The target is a hemerythrin-like domain-containing protein from Gammaproteobacteria, possibly a single domain of it: MSQLIQDFKSEHLQISDLLLQAREVGVGNQQGRDLILSAKKMLLAHLNKEDQYLYPVLREAAENDESLKSTLTDYALDMDKISYDVMAFFSLYETGENTTEHFQQDCNNIIKALSKRITKEEAVLYKTYDKIKGA

The starting design is a minibinder of 64 residues: MLSKEVIELIEELPRLEAKLERLKNSEDLPFSFNERRRVLFEIADADVRLIRAIRKQLEEEAKQ

Predicted structure:
């Protein structure tokens, strides 16, 4: 397993842990809001690393692999839905707003959605990357 | 009467949604995901800010 994929898997665990901690603490206090901001920052940095280092490799390989191209298309469409929901969640809860009534449910929904995406990424995309790189 | 912030957000959202539709109809769909993600982030943030601005205005009017 390449160092890049090891780092990405570690980042997935860290993001999930920050969200679980925020769920435990709640966002009615500064500690919980700081956890949400940390999770947002880490997720955005993680996505930028994927854009820079993962997807260019997969895109190049897909030029000669119709199965991979189809897989990337499906994952791109799935990511559009998740992207909106995740950003709406962070925008809603990263400030000291008095709208905390649904936070537990919203946080659970985001953790579940991210977990499903992470499982697909690690099982398919990350293994494909390591295969291409000979790891 | 709608606040300036609410009016600006109501006008900006259709522009963002039109940009998203153009990207979704691109022949390079699997390779435009970075751009689509950035636009989706702008839309999501604008939606939350719009709801917040409307709620703030309704609360201020209810106190008068």
């Amino acid at each position: 397993m390449s160092q890049l994929i090891q780092d990405f898997k570690s980042e997935h665990l860290q993001i999930s842990d920050l969200l679980l901690q925020a769920r435990e603490v709640g966002v009615g206090n500064q500690q919980g809001r700081d956890l949400i901001l940390s999770a947002k920052k880490m997720l955005l940095a993680h996505l930028n690393k994927e854009d820079q280092y993962l997807y260019p490799v997969l895109r190049e390989a897909a030029e000669n692999d119709e199965s991979l191209k189809s897989t990337l298309t499906d994952y791109a469409l799935d990511m559009d839905k998740i992207s909106y929901d995740v950003m709406a969640f962070f925008s809603l809860y990263e400030t000291g707003e008095n709208t905390t009534e649904h936070f537990q449910q919203d946080c659970n929904n985001i953790i579940k959605a991210l977990s499903k995406r992470i499982t697909k990424e690690e099982a398919v995309l990350y293994k494909t990357y390591d295969k291409i790189k000979g790891a | 009467m709608l606040s300036k912030e609410v009016i600006e957000l109501i006008e900006e959202l259709p522009r963002l949604e039109a940009k998203l539709e153009r990207l979704k109809n691109s022949e390079d769909l699997p390779f435009s995901f970075n751009e689509r993600r950035r636009v989706l982030f702008e839309i999501a943030d604008a939606d939350v800010r719009l709801i917040r601005a409307i709620r703030k205005q309704l609360e201020e009017e209810a106190k008068q």

The site is a largely helical face of the target, running from L44, L47, D51, Y55 and R59 across the stretch from L72 to L92, and out to a loop bearing E97. The binder lays its second helix along this face. Every structure and binding effect described here is a computed prediction, not a measurement. Each mutant is made from, and compared with, the best design so far, called the template.

Binder R36 lies against target D80 and forms a salt bridge with it. Is R36P expected to increase the affinity of the binder for the target?

No; a large decrease is expected. Proline hardly reaches D80, and binder L29 and P30 lose target L77 and T73 respectively, although binder R37 picks up target M79. Losing the charge pair probably hurts, and proline may also distort the helix.

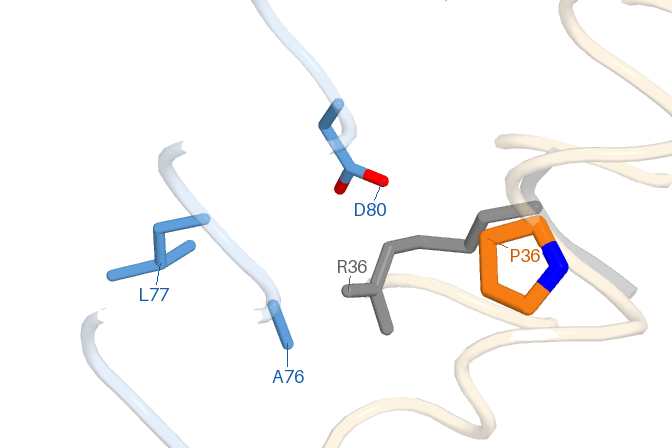
R36P is shown near target A76, L77 and D80, with the old side chain gray, the new one orange and target residues blue. Each close-up shows one of several predicted models, with close polar atoms joined by dashes; the description keeps to bonds found in a majority of the models.

Binder F41 nestles among target L44, S83 and M87. How would F41I change the binder's modelled engagement with the target?

It weakens engagement in the model. Isoleucine retains only M87, and binder L40 loses target S83, while binder R52 gains a hydrogen bond to target N98. A shorter, branched side chain seems unable to span this mostly hydrophobic patch.

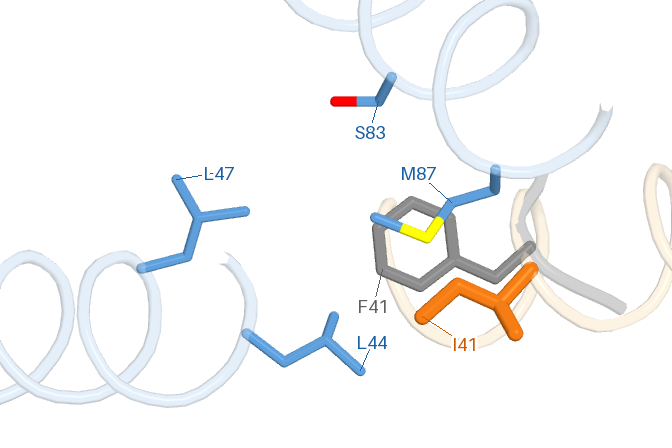
F41I is shown with target L44, L47, S83 and M87.

Binder P30, near the start of the second helix, touches target L72 and T73. Can you tell me, please, whether predicted binding gets worse or better with the P30I mutant?

Better, the prediction says, and this mutant becomes the template. Isoleucine keeps both contacts and adds target R59 and K69, while binder F31 gives up R59. The larger hydrophobic group probably covers more surface, including the nonpolar stems of those charged residues.

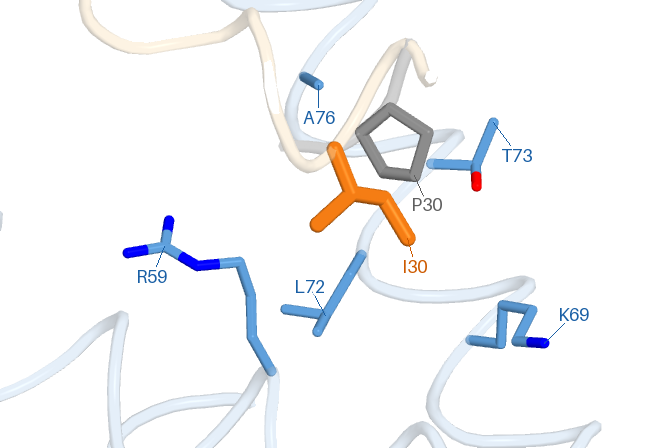
P30I is shown with target R59, K69, L72, T73 and A76.

Binder K56, late in the second helix, has no lasting contact with the target. Which direction does the predicted affinity move with K56R?

Nowhere; it is expected to stay about level, and the change is not kept. Arginine forms a salt bridge with target E97, but a charge pair at the rim may gain little in competition with water.

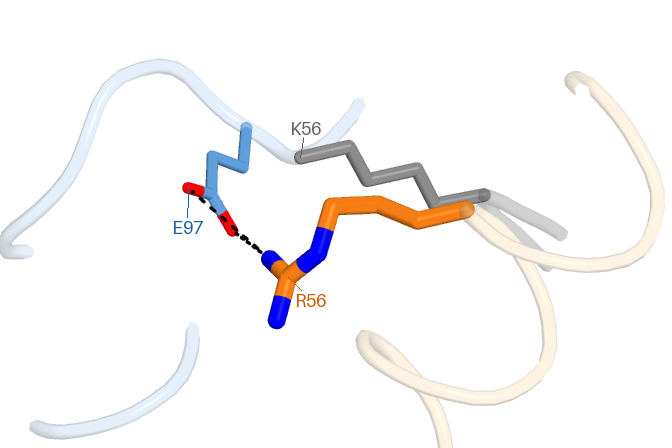
K56R is shown with target E97.

Binder R52 makes a hydrogen bond to the backbone of target S91 and a salt bridge with target E97. Is R52K expected to increase the affinity?

No; little change is expected, so the template stands. Lysine hydrogen-bonds to target T95 and the backbone of S91 and L92, and rests against target L92 and N98. The E97 bridge disappears, as does one between binder R38 and target D51, so gains and losses may cancel.

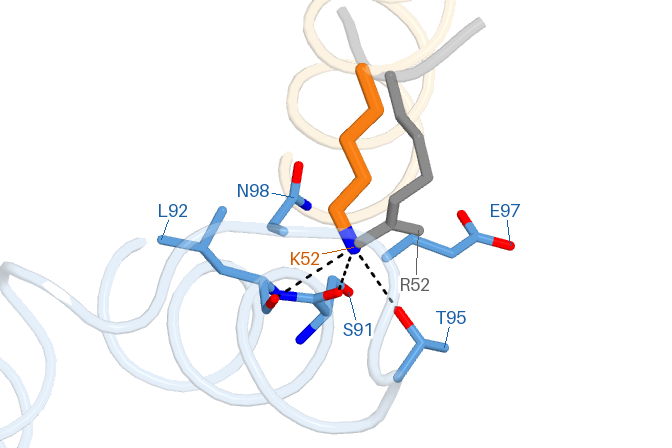
R52K is shown with target S91, L92, T95, E97 and N98.

Binder A44 sits mid-interface against target Y84, M87 and A88. How would A44W change the modelled engagement?

It greatly weakens the modelled engagement. The mutant cannot be placed reliably on the target, so its contacts are unknown. The helices probably approach too closely here to admit tryptophan's double ring.

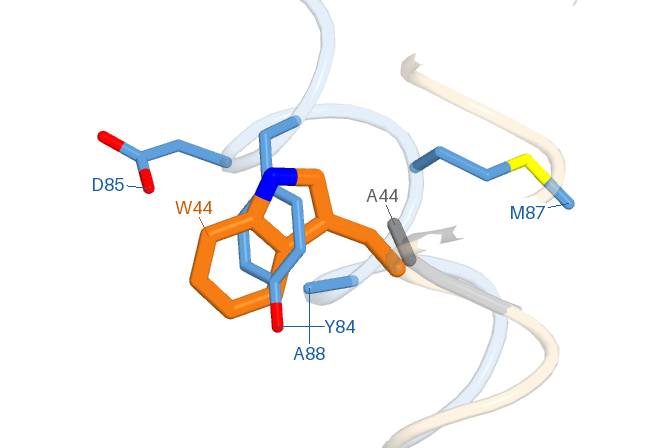
A44W is overlaid on the template's pose, with target Y84, D85, M87 and A88.

The same binder alanine, tucked against target Y84, M87 and A88, now becomes tyrosine. Does predicted binding get worse or better with A44Y?

Much worse, by the prediction. Again no dependable bound arrangement emerges. Together with the tryptophan result, this suggests that a space suited to a methyl group cannot hold a large aromatic side chain.

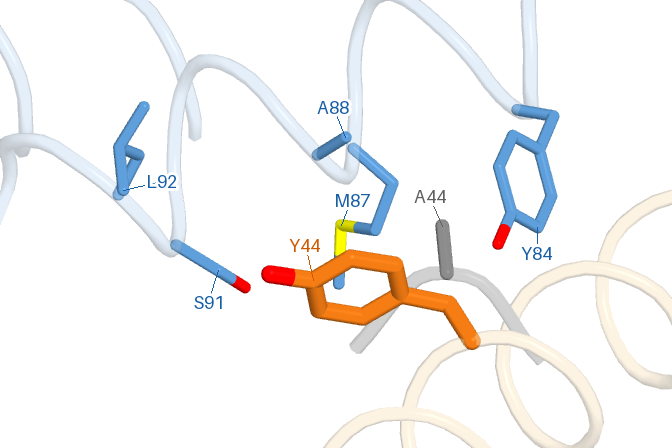
A44Y is shown with target Y84, M87, A88, S91 and L92.

Binder R37 leans on target L47 and M79 and pairs its charge with target D51. Which direction does the computed affinity move with R37K?

Neither way; the computed affinity is about the same, and the template keeps arginine. Lysine holds the salt bridge but drops both packing contacts. Binder R38 also loses its bridge to D51, and binder F41 loses target L47. Positive charge appears to matter more at position 37 than exact shape.

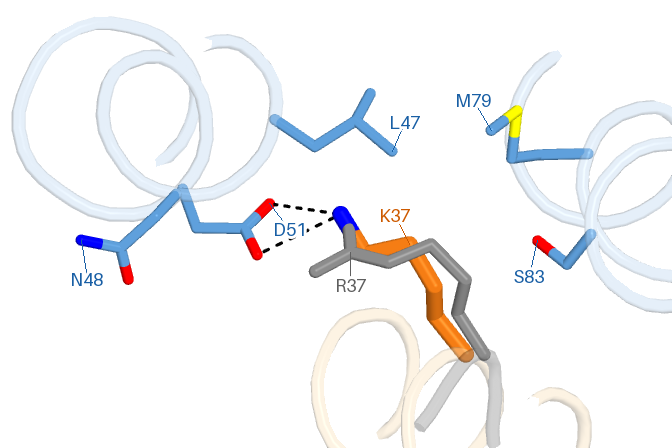
R37K is shown with target L47, N48, D51, M79 and S83.

Binder R38 bridges to target D51, binder F41 contacts target L44, L47, S83 and M87, and binder I43 touches target Y84. Are R38K, F41Y and I43D together expected to increase the affinity?

No; a large decrease is expected, with no trustworthy placement of the binder. Aspartate may put a charge where a hydrophobic group met Y84, and tyrosine may bury a hydroxyl among nonpolar neighbours. None of the changes is tested alone, so the blame cannot be assigned.

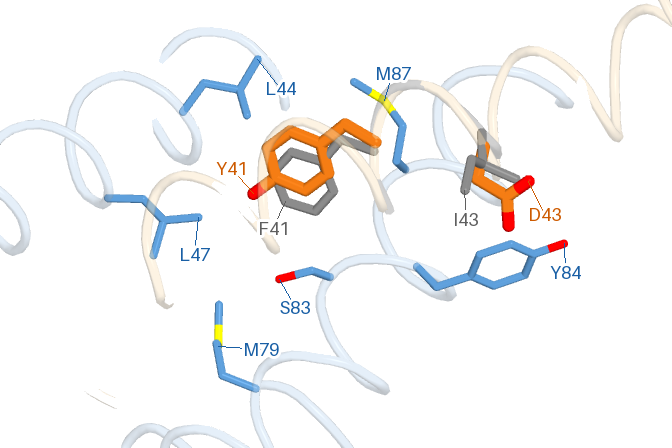
F41Y and I43D are shown with target L44, L47, M79, S83, Y84 and M87.

In the template, binder R36 still forms its salt bridge with target D80. How would R36N change the predicted engagement?

It is predicted to weaken engagement sharply. Short, neutral asparagine only grazes D80. Since it fares badly without proline's backbone constraint, the missing salt bridge is the likeliest explanation common to both changes at this position.

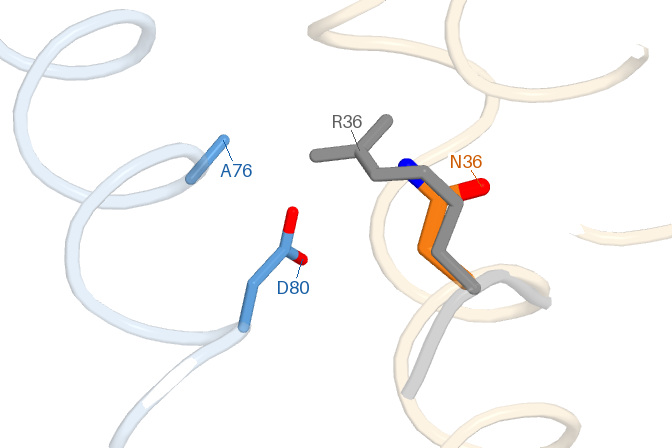
R36N is shown with target A76 and D80.

Binder R52 offers a hydrogen bond to the backbone of target S91 and a positive charge to target E97. Can you tell me whether predicted binding gets worse or better with R52F?

Better, according to the model, and R52F joins the template. Phenylalanine trades those polar links for packing against target L92, E97 and N98, and binder R55 gains a hydrogen bond to the E97 backbone. A flat ring may cover this junction of helix and loop better than flexible arginine or lysine.

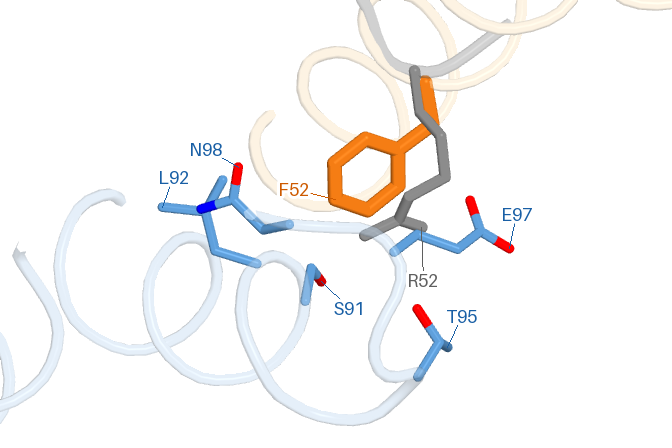
R52F is shown with target S91, L92, T95, E97 and N98.

On this new template, binder R37 still touches target L47 and M79 and bridges to target D51. Which direction does the predicted affinity move with R37K now?

Nowhere much; the prediction stays put, and so does the template. Lysine again preserves only the salt bridge, which supports the idea that charge is this position's main contribution.

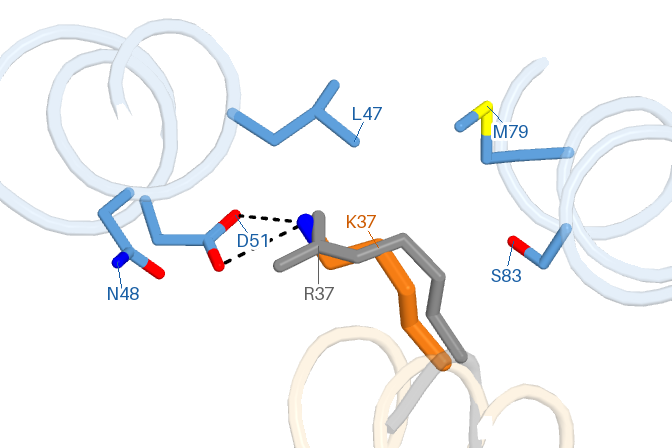
R37K is drawn beside target L47, N48, D51, M79 and S83.

Binder R37 meets target L47, M79 and D51. Farther along, binder D47 touches and hydrogen-bonds to target Y84, and binder V48 rests on target A88, S91 and L92. Is the combination of R37Q, D47M and V48Y expected to increase the affinity?

No; a steep fall is expected, and the bound arrangement is too uncertain to read contacts from. Glutamine lacks the charge for D51, methionine is a poor hydrogen-bond partner for Y84, and tyrosine adds bulk. Any of these could contribute.

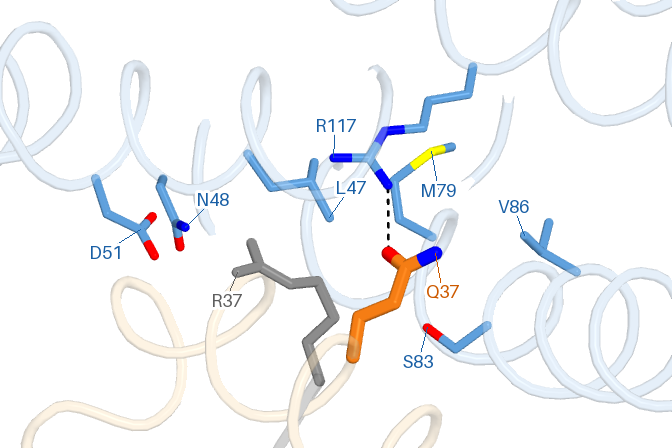
R37Q is shown with target residues including L47, N48, D51 and M79.

Binder K24, in the first helix, has no stable target contact, binder N34 touches target D51, and binder R37 meets target L47, M79 and D51. How would K24L, N34P and R37K together change the modelled engagement?

They strengthen it in the model, and all three enter the template. L24 just brushes target L77 and D80, P34 still touches D51, and K37 keeps L47 and the salt bridge. These similar contacts do not explain the gain. R37K alone makes little difference, which points to the other changes or to the combination, but neither K24L nor N34P is isolated.

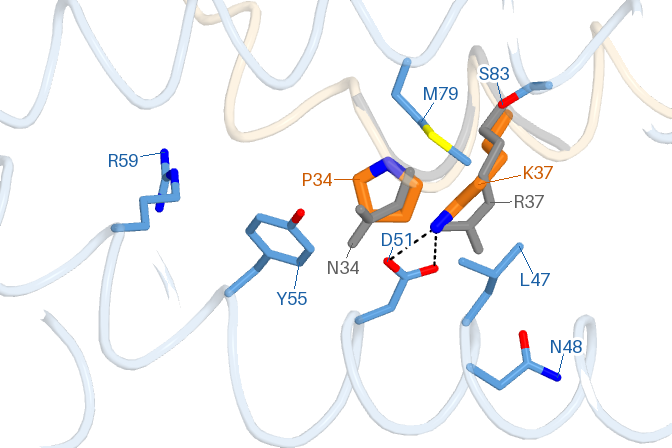
R37K and N34P are shown with target residues including L47, D51, Y55 and R59.

Binder F41 lies across target L44, L47, S83 and M87. Does predicted binding get worse or better with the F41M mutant?

Most likely neither, the model suggests, and phenylalanine stays. Methionine holds all but L47, while binder L40 and D47 lose their packing with target S83 and Y84 respectively. Unlike isoleucine, its long, unbranched chain still reaches L44 and S83, which may be why it is tolerated.

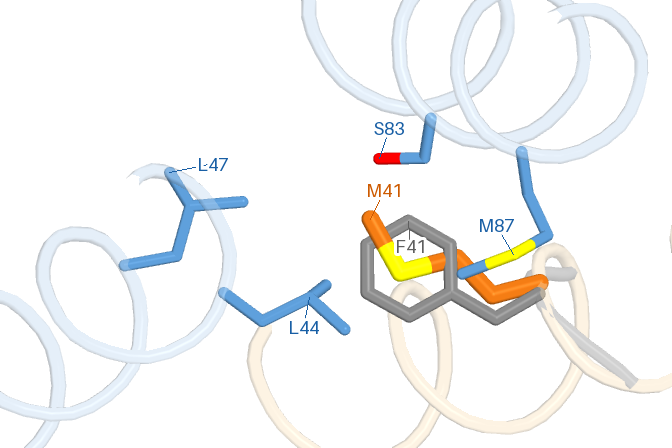
F41M is shown with target L44, L47, S83 and M87.

Binder V48 fits against target A88, S91 and L92. Which direction does the computed affinity move with V48Y alone?

Downward, in the computation. Tyrosine touches the same residues, but binder F52 loses target E97 and distant binder L29 loses target T73 and L77, although binder R38 gains a bridge to target D51. The bulky ring may tilt the helix, and could account for part of the earlier loss with R37Q and D47M.

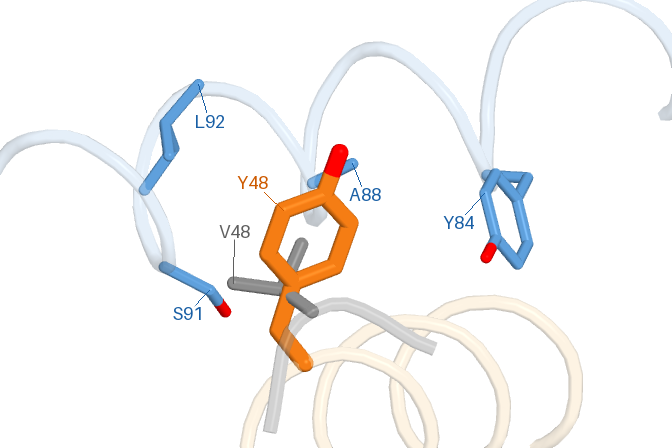
V48Y is shown with target Y84, A88, S91 and L92.

Binder E12, in the first helix, makes no persistent target contact. Binder F41 covers target L44, L47, S83 and M87, and binder A44 meets target Y84, M87 and A88. Are E12K, F41M and A44G together expected to increase the affinity?

No; it is expected to stay about the same, and none is kept. K12 also has no persistent partner, M41 again misses target L47, and G44 only skims Y84 and A88. In this combination at least, position 44 seems to tolerate a smaller residue.

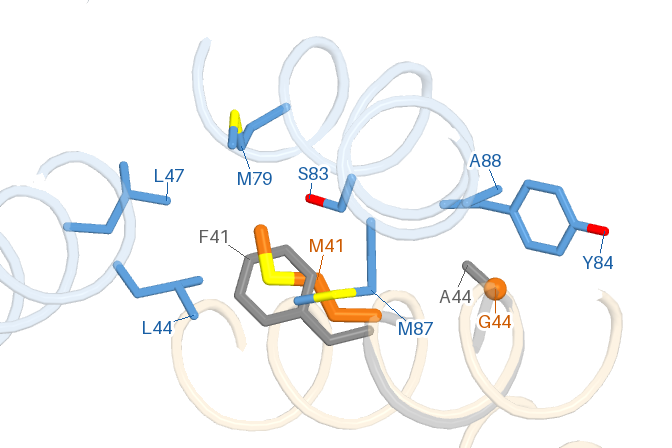
F41M and A44G are shown with target residues including L44, S83, Y84, M87 and A88.

Binder S32, early in the second helix, has no regular partner on the target. How would S32N change the predicted engagement?

It leaves predicted engagement essentially unchanged, and serine remains. Asparagine finds no partner either, which probably explains the result, although binder L29 loses its contact with target T73.

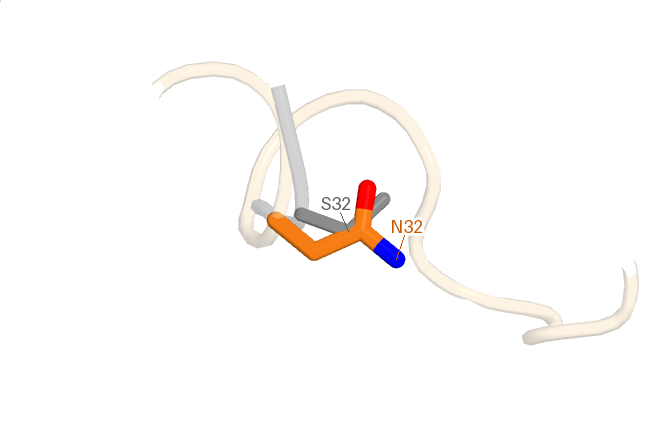
S32N is shown with no target residue near enough to draw.

The best design overall carries K24L, P30I, N34P, R37K and R52F, has a confidently modelled interface, and is predicted to bind far better than the start: MLSKEVIELIEELPRLEAKLERLLNSEDLIFSFPERKRVLFEIADADVRLIFAIRKQLEEEAKQ

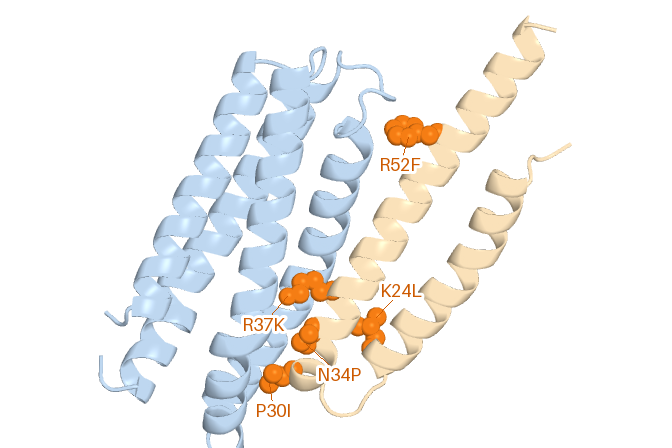
The final complex shows the target in pale blue and the binder in pale orange, with side chains that differ from the start as orange spheres.

The predictions favor a binder helix that brings positive charge to the target's two central aspartates and close-fitting hydrophobic groups to the surface on either side. Binder position 36 favors arginine opposite target D80, while position 37 accepts arginine or lysine opposite target D51. Binder position 41 wants the reach of phenylalanine or methionine toward target L44, S83 and M87. Position 44 should stay small against target Y84 and A88, and position 48 prefers compact valine to tyrosine.

Toward the ends of the interface, the predictions reward isoleucine at binder position 30, against target R59, K69, L72 and T73, and phenylalanine at 52, against target L92, E97 and N98. Binder L24 and P34 are supported only as a set with K37. Keeping binder I43 and D47 against target Y84 looks prudent, though neither is changed alone. The predictions argue against removing the charge at 36, putting short, branched isoleucine at 41, and crowding 44 or 48 with aromatic rings.